# Editing a nanobody against a thioesterase domain-containing protein

The target is a thioesterase domain-containing protein from Bacillota.

Target sequence: MKRTSYIESPENWVKEFVFYVPVKVRFSETDMFGHMNNTAPFIYFEEARIEFMKSLGIFDIAKSEWQSIPVVADLQCDFHQQIYFDDQLTLYVKVNYIGTTSYDLHYLALNQSNEVCLTGRGRVVQINKDTGKPVEIPQEIKGLLVPK

Starting nanobody, numbered sequentially: DVQLVESGGGLVQPGGSLRLSCAASGFTDSIINMGWFRQAPGKEREFIGAILVPFGRTYYAISERGRFTISRDNSKNTLYLQMNSLRPEDTAVYYCAANDYLSSRPRDPSEFDYWGQGTLVTVSS

This is the structural model for those sequences.
Amino acid sequence: MKRTSYIESPENWVKEFVFYVPVKVRFSETDMFGHMNNTAPFIYFEEARIEFMKSLGIFDIAKSEWQSIPVVADLQCDFHQQIYFDDQLTLYVKVNYIGTTSYDLHYLALNQSNEVCLTGRGRVVQINKDTGKPVEIPQEIKGLLVPK
Amino acid sequence: DVQLVESGGGLVQPGGSLRLSCAASGFTDSIINMGWFRQAPGKEREFIGAILVPFGRTYYAISERGRFTISRDNSKNTLYLQMNSLRPEDTAVYYCAANDYLSSRPRDPSEFDYWGQGTLVTVSS
């Protein structure tokens, strides 16, 4: 019921996470009862994705060679327990797989008590700037996405 | 199939210290959480603390006030519980426990599938 289809082997899946960003849940991101708004994780995932790509050096190589751009094709968040104002989350990001024109990112958020709060996924597609059609991920970027 | 064996229990005077060990064997690479519980006579099993092994993150019972410290020796698959400033109310059987998945309730004994036999700690003058 609360199983997520994108997590095939939970014990191995957990061990693949290395990169993370800290997230502190702000009052403006909560309702009148202190519960985090269900839209806030998508902002957290976006910020974590950008920091992850920066840590890989992807933006350092992009300037003069890019005839294509990455775009988010989908983004999914599963809520495993309630999150409250002032909770401190550790939000992990990893590459799940790398296809020809797209790659899949997975997300895991633990709170300060090491409880699973969020899991998620999102597909990124490389597209031609002018046509908007999928194109092959540049090999240099693919190399940076491969887990070490 | 993970097996856990505790050691280091015994009699100690109030204010004393004791270090418990838990040796893991079997499919230890599958372990995600590994921790300590205790059970005093006539009481329910009580969470003390654990380590989230892949991330090296320790966590403790909400009531814990820093007398107990958890550490792990990865090379020997051994979890430790250092107990300081012991009191008579710490008298209990101490259990090592583990599981092989992430949990939204990682302090709950029902979330642990592998258990040791326990080691008795008695704090008495």
């Amino acid at each position: 019921m609360k199983r997520t289809s994108y997590i095939e082997s939970p014990e191995n899946w957990v061990k693949e996470f290395v990169f993370y960003v800290p997230v502190k849940v702000r009052f403006s991101e909560t309702d009148m009862f202190g519960h985090m708004n269900n839209t806030a994780p998508f902002i957290y995932f976006e910020e974590a994705r950008i920091e992850f790509m920066k840590s890989l050096g992807i933006f350092d190589i992009a300037k003069s060679e890019w005839q294509s751009i990455p775009v988010v094709a989908d983004l999914q968040c599963d809520f495993h327990q309630q999150i409250y104002f002032d909770d401190q989350l550790t939000l992990y990001v990893k590459v799940n797989y790398i296809g020809t024109t797209s790659y899949d990112l997975h997300y895991l958020a633990l709170n300060q008590s090491n409880e699973v709060c969020l899991t998620g996924r999102g597909r990124v597609v490389q597209i031609n700037k002018d046509t908007g059609k999928p194109v092959e991920i540049p090999q240099e970027i693919k190399g940076l996405l491969v887990p070490k | 199939d993970v097996q856990l064996v505790e050691s280091g229990g015994g009699l100690v005077q109030p204010g004393g210290s004791l270090r418990l060990s838990c040796a893991a064997s079997g499919f230890t690479d599958s372990i995600i959480n590994m921790g300590w519980f205790r059970q005093a006579p006539g009481k329910e099993r009580e969470f003390i603390g654990a380590i989230l092994v892949p991330f090296g993150r320790t966590y403790y019972a909400i009531s814990e006030r820093g007398r107990f410290t958890i550490s792990r020796d990865n090379s020997k698959n051994t979890l430790y519980l250092q107990m300081n400033s012991l009191r008579p109310e710490d008298t209990a059987v101490y259990y090592c426990a583990a599981n092989d998945y992430l949990s939204s309730r990682p302090r709950d004994p029902s979330e642990f599938d592998y258990w040791g036999q326990g080691t008795l700690v008695t704090v008495s003058s």

All structures and binding effects here are computed rather than measured.

## R105D

What happens if the binder's CDR3 has one charge reversed?

Prediction: Binding is expected to be far weaker. Binder Arg105 has no steady target contact, yet with aspartate the nanobody cannot be placed reliably. The contacts do not explain this.

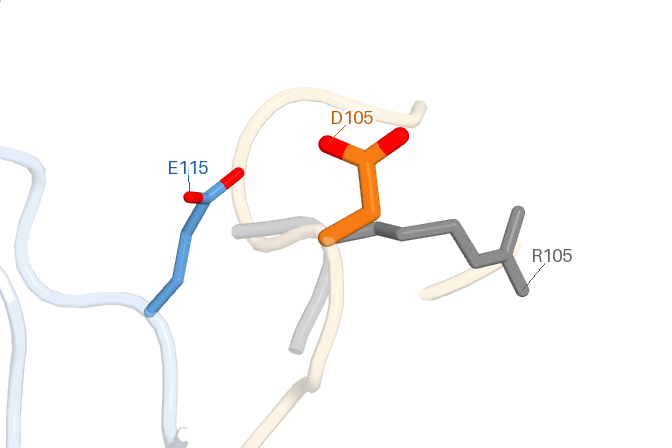
R105D near target Glu115, with the old side chain gray, the new one orange and target residues blue. Here and below, any dashes link polar atoms that lie close in one sampled model; the text goes by what most predictions agree on, which may be fewer bonds.

## Y59Q and S104T

How do glutamine in CDR2 and threonine in CDR3 fare together?

Prediction: The modelled interface improves, and this variant becomes the reference for further edits. Binder Tyr59 rested against target Asn114, whereas Gln59 hydrogen-bonds to the backbone of target Ser113. Binder residue 104 shifts from target Gln81 to His80. Binder Arg57 gains contact with target Leu110 and a backbone hydrogen bond to Asn114, while binder Arg107 loses its bond to target Ser113. Glutamine's amide plausibly suits exposed loop backbone, but neither edit is isolated.

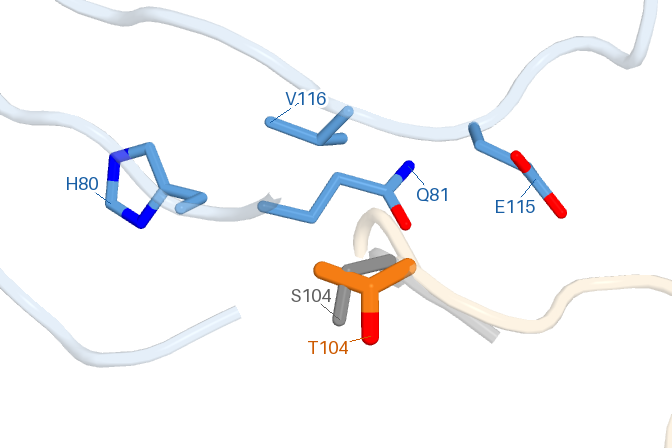
S104T with target His80, Gln81, Glu115 and Val116.

## D29Q, F55V, R57L and L102M

What if all three binding loops change at once?

Prediction: This variant is predicted to bind far worse, with no dependable pose. In the reference, binder Phe55 lies against target Val14, Phe17, Tyr92, Leu108 and Leu110, a patch valine probably cannot cover. Leucine also cannot reproduce binder Arg57's side-chain hydrogen bonds to target Thr90, Asn111 and Asn114. The other edits may contribute too.

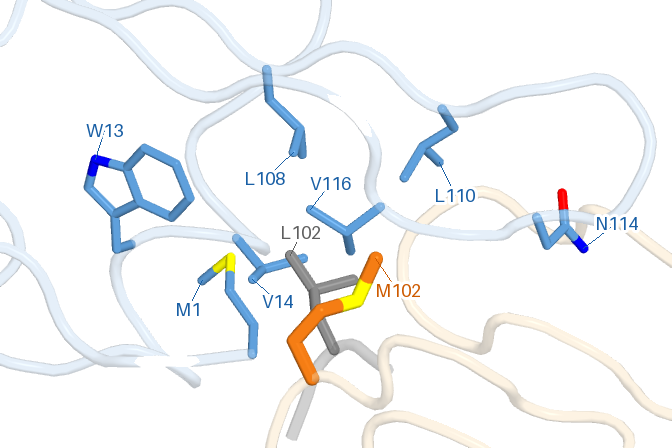
L102M, overlaid on the reference pose, near target Met1, Val14, Leu108 and Val116.

## P54V, Q59Y, Y101G and T104P

Does rearranging prolines, adding glycine and restoring Tyr59 help or hurt the binder?

Prediction: The modelled interface deteriorates sharply, leaving new contacts uncertain. Binder Pro54 sat against target Val14 and Lys15, and binder Thr104 against target His80; binder Tyr101 only grazed target Met1. Proline restricts a backbone and glycine loosens it, so loop shapes may change.

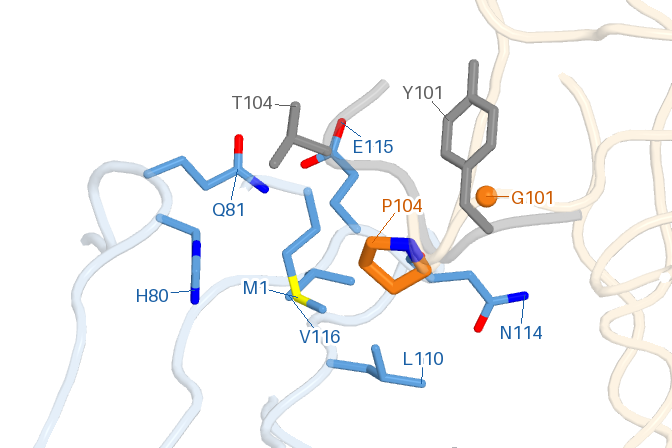
T104P and Y101G, overlaid on the reference pose, near target Met1, His80 and Gln81.

## R105D

How does this reversal fare with binder Gln59 and Thr104 present?

Prediction: It is again predicted to be highly damaging. Binder Arg105 still has no steady partner, so no lost contact accounts for the variant's uncertain placement.

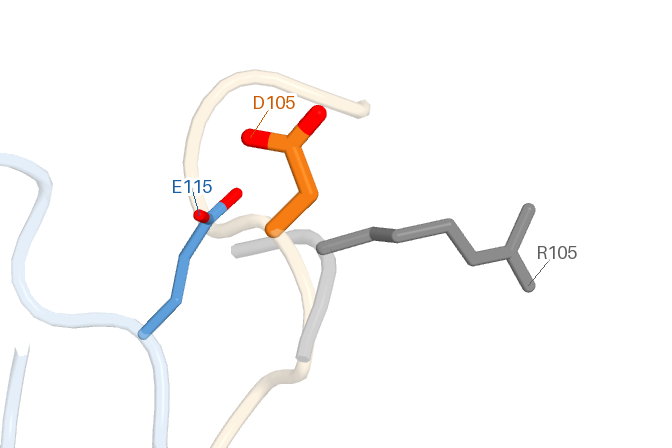
R105D beside target Glu115.

## Q59E and T104H

What about an acid and a histidine at these binder positions?

Prediction: Computed binding is much weaker, and the pose is unresolved. Glutamate cannot donate glutamine's hydrogen bond to the backbone of target Ser113, and histidine may crowd target His80. Either could be responsible.

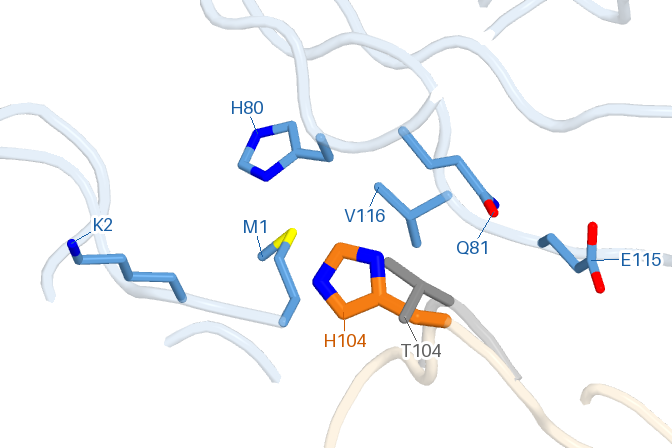
T104H near target His80, Gln81 and Val116.

## D29Q

Taken alone, what does a longer, neutral side chain do in CDR1?

Prediction: The nanobody is predicted to bind far worse, without a settled position. Binder Asp29 hydrogen-bonds to target Lys15 through its own backbone. Glutamine retains that backbone, suggesting that aspartate's charge or its influence on loop shape matters.

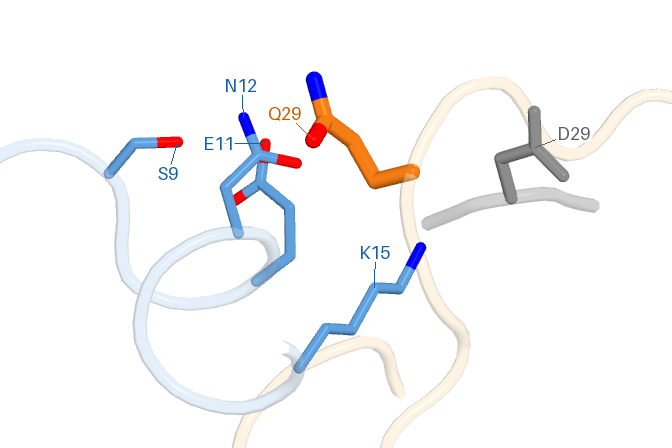
D29Q, overlaid on the reference pose, near target Glu11 and Lys15.

## D29P, S30F, L102D and R107D

Suppose CDR1 gains proline and phenylalanine while CDR3 gains two acids?

Prediction: Modelled binding falls steeply, and no reliable complex emerges. Binder Leu102 nestled among target Met1, Val14, Leu108 and Val116, where burying aspartate would probably be costly. Binder Asp29 is also lost, while binder Ser30 and Arg107 had only marginal contacts.

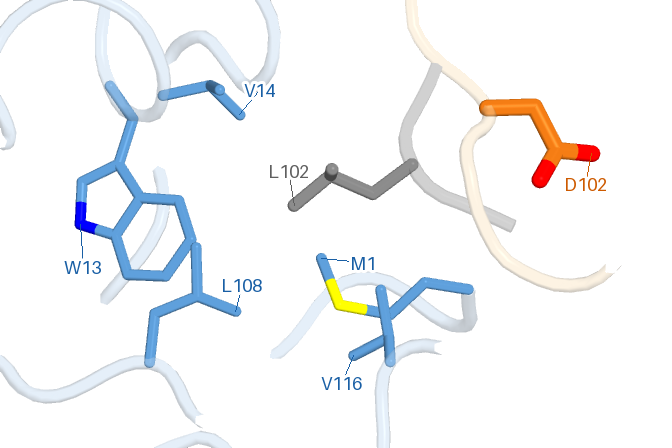
L102D, overlaid on the reference pose, among target Met1, Val14, Leu108 and Val116.

## P54V, Q59Y, R105E and P106S

What follows from replacing two binder prolines, restoring tyrosine and introducing glutamate?

Prediction: The combination is predicted to be very damaging, with no clear pose. It removes binder Pro54 from target Val14 and Lys15, binder Pro106 from target Glu115, and binder Gln59's bond to target Ser113. These changes cannot be separated from the charge reversal.

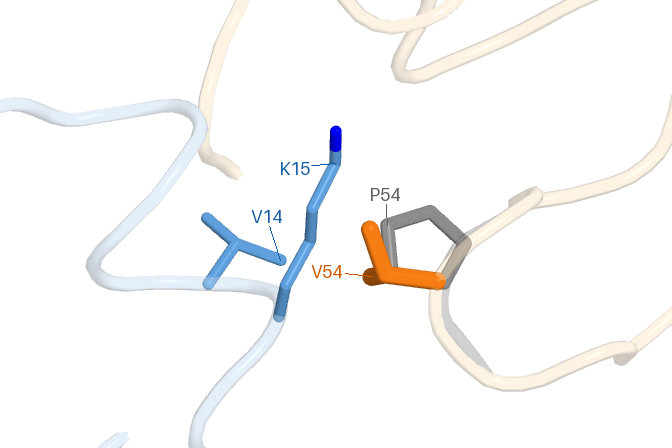
P54V, overlaid on the reference pose, beside target Val14 and Lys15.

## L52G, L102I, T104V and R107T

How does the binder respond to a glycine and three beta-branched residues?

Prediction: Its predicted binding is far weaker and its placement doubtful. Glycine removes the binder Leu52 side chain that leaned on target Asn114. Isoleucine keeps binder position 102 hydrophobic, but branching near the backbone may distort CDR3.

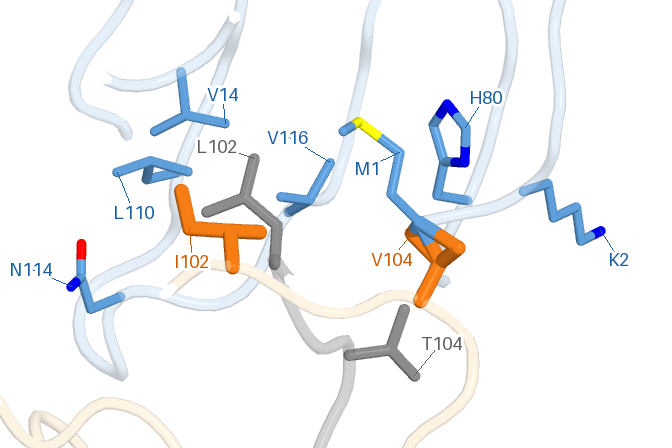
L102I and T104V near target Met1, Val14, His80 and Val116.

## D29S

Can a small polar residue stand in for binder Asp29?

Prediction: Serine is predicted to bind much worse, leaving the complex ill-defined. Both a short and a long neutral replacement fare badly, consistent with a useful attraction between aspartate and target Lys15.

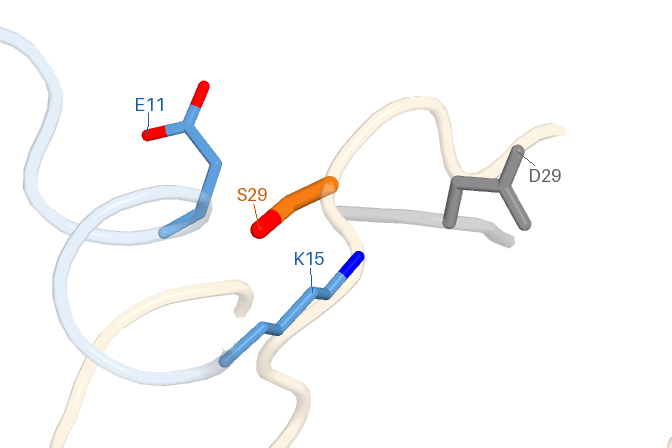
D29S, overlaid on the reference pose, near target Glu11 and Lys15.

## Q59Y, N99T, D100N and R107Q

What if tyrosine returns alongside three polar CDR3 edits?

Prediction: The modelled interface deteriorates greatly, with no trustworthy arrangement. Binder Asn99, Asp100 and Arg107 made little or no contact. Losing binder Gln59's bond to target Ser113 is one possible cause, though indirect effects on CDR3 are another.

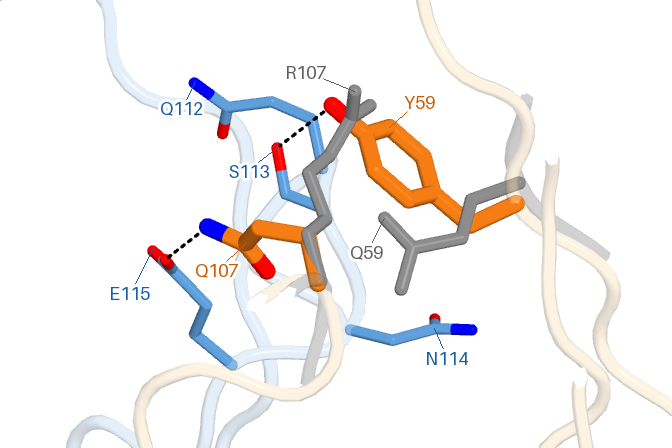
Q59Y and R107Q beside target Gln112, Ser113, Asn114 and Glu115.

## L52N and F55L

How do a new amide and a smaller hydrophobe suit CDR2?

Prediction: Far weaker binding is expected, and the new contacts cannot be established. Leucine may cover the patch around target Phe17 and Tyr92 less fully than binder Phe55's ring. Asparagine may also disturb the fit against target Asn114.

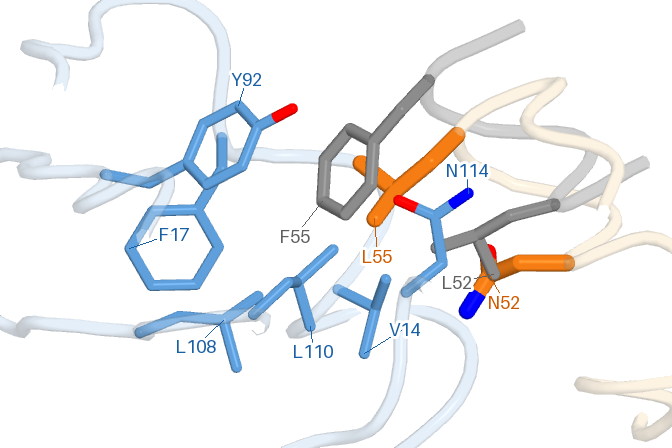
F55L and L52N with target Val14, Phe17, Tyr92, Leu108, Leu110 and Asn114.

## S103R

What does a long, positive side chain do at binder position 103?

Prediction: The edit is predicted to be severely damaging, and the pose becomes uncertain. Binder Ser103 pairs backbone to backbone with target Val116. Arginine's bulk or charge may prevent that close approach.

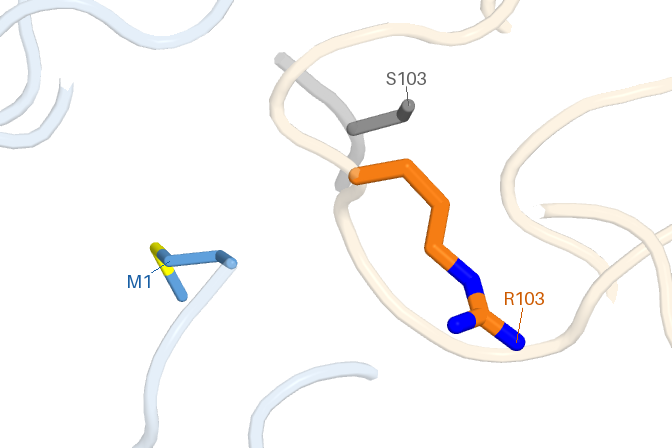
S103R near target Met1.

## P106S

What happens when serine replaces binder Pro106, with nothing else changed?

Prediction: Predicted binding is stronger, and this variant becomes the reference. Proline simply rested against target Glu115. Serine keeps that contact, hydrogen-bonds to Glu115 through both side chain and backbone, and bonds to the backbone of target Ser113, against which binder Gln59 now also settles. The gain probably comes from serine's hydroxyl and backbone NH, both absent in proline. The earlier combination containing P106S gave no sign of this benefit.

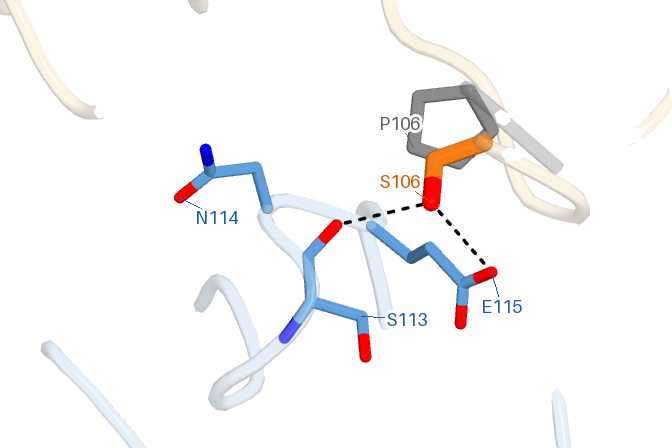
P106S with target Ser113, Asn114 and Glu115.

## M34Q

Does making binder Met34 polar matter?

Prediction: The edit is predicted to be tolerated, with essentially no change. Neither residue steadily contacts the target, and the reference keeps methionine.

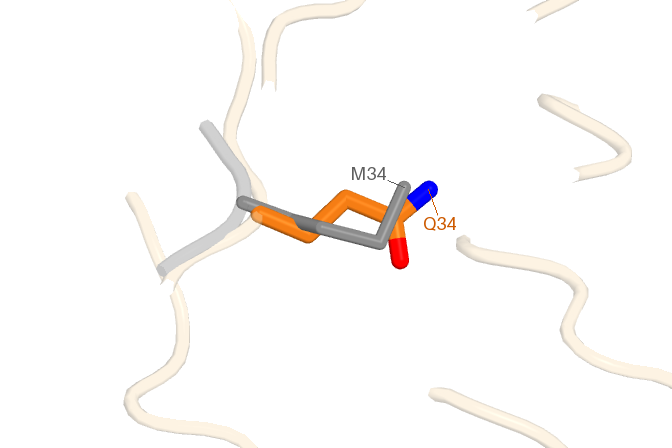
M34Q, with no target residue close enough to draw.

## D100R, Y101R, R105D and D108S

What if R105D comes with a wider redistribution of CDR3 charge?

Prediction: The set is predicted to be advantageous and is carried forward. Binder Arg100 brushes target Glu11, where aspartate had no steady contact. Binder position 101 loses its faint contact with target Met1, and position 108 still has no steady partner. Binder Asp105 sits near the like-charged target Glu115, and binder Arg57 loses contact with target Leu110.

These contacts hardly explain the gain. The added positive charge, or the Ser106 already in the binder, may offset R105D, but no edit can be credited alone.

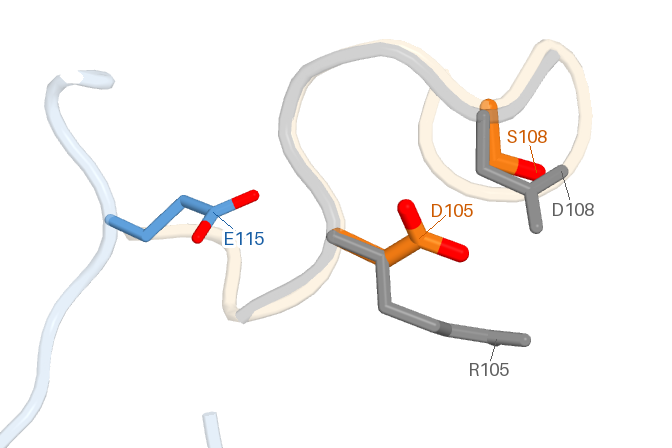
R105D and D108S near target Glu115.

## What this target wants from a binder

The last variant is the best overall and is predicted to bind far better than the start, with a confidently modelled interface. It carries Y59Q, D100R, Y101R, S104T, R105D, P106S and D108S.

Final sequence: DVQLVESGGGLVQPGGSLRLSCAASGFTDSIINMGWFRQAPGKEREFIGAILVPFGRTQYAISERGRFTISRDNSKNTLYLQMNSLRPEDTAVYYCAANRRLSTDSRSPSEFDYWGQGTLVTVSS

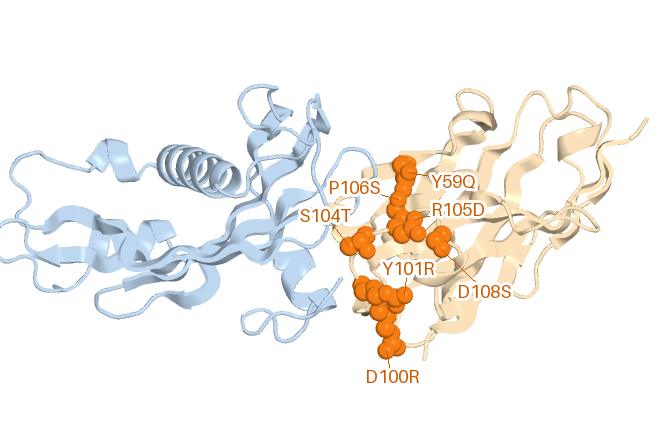
The final complex, with the target pale blue, the binder pale orange and side chains differing from the start as orange spheres.

The predictions favor hydrophobic cover around target Val14 and Leu108, supplied by the binder's aromatic Phe55 with Pro54 and Leu102, although these positions were only edited in combinations. Along the target loop from Asn111 to Val116, they favor hydrogen bonding: binder Arg57, an amide at 59, a small residue pairing its backbone at 103 and serine at 106, the only gain isolated by a single edit. They also favor binder Asp29 near target Lys15.

They argue against neutralizing binder Asp29, putting arginine at 103 and, less directly, shrinking or charging the hydrophobic contacts. Charge at binder position 105 depends on context: aspartate is predicted to be damaging alone in the earlier designs, yet is accommodated in the reworked CDR3.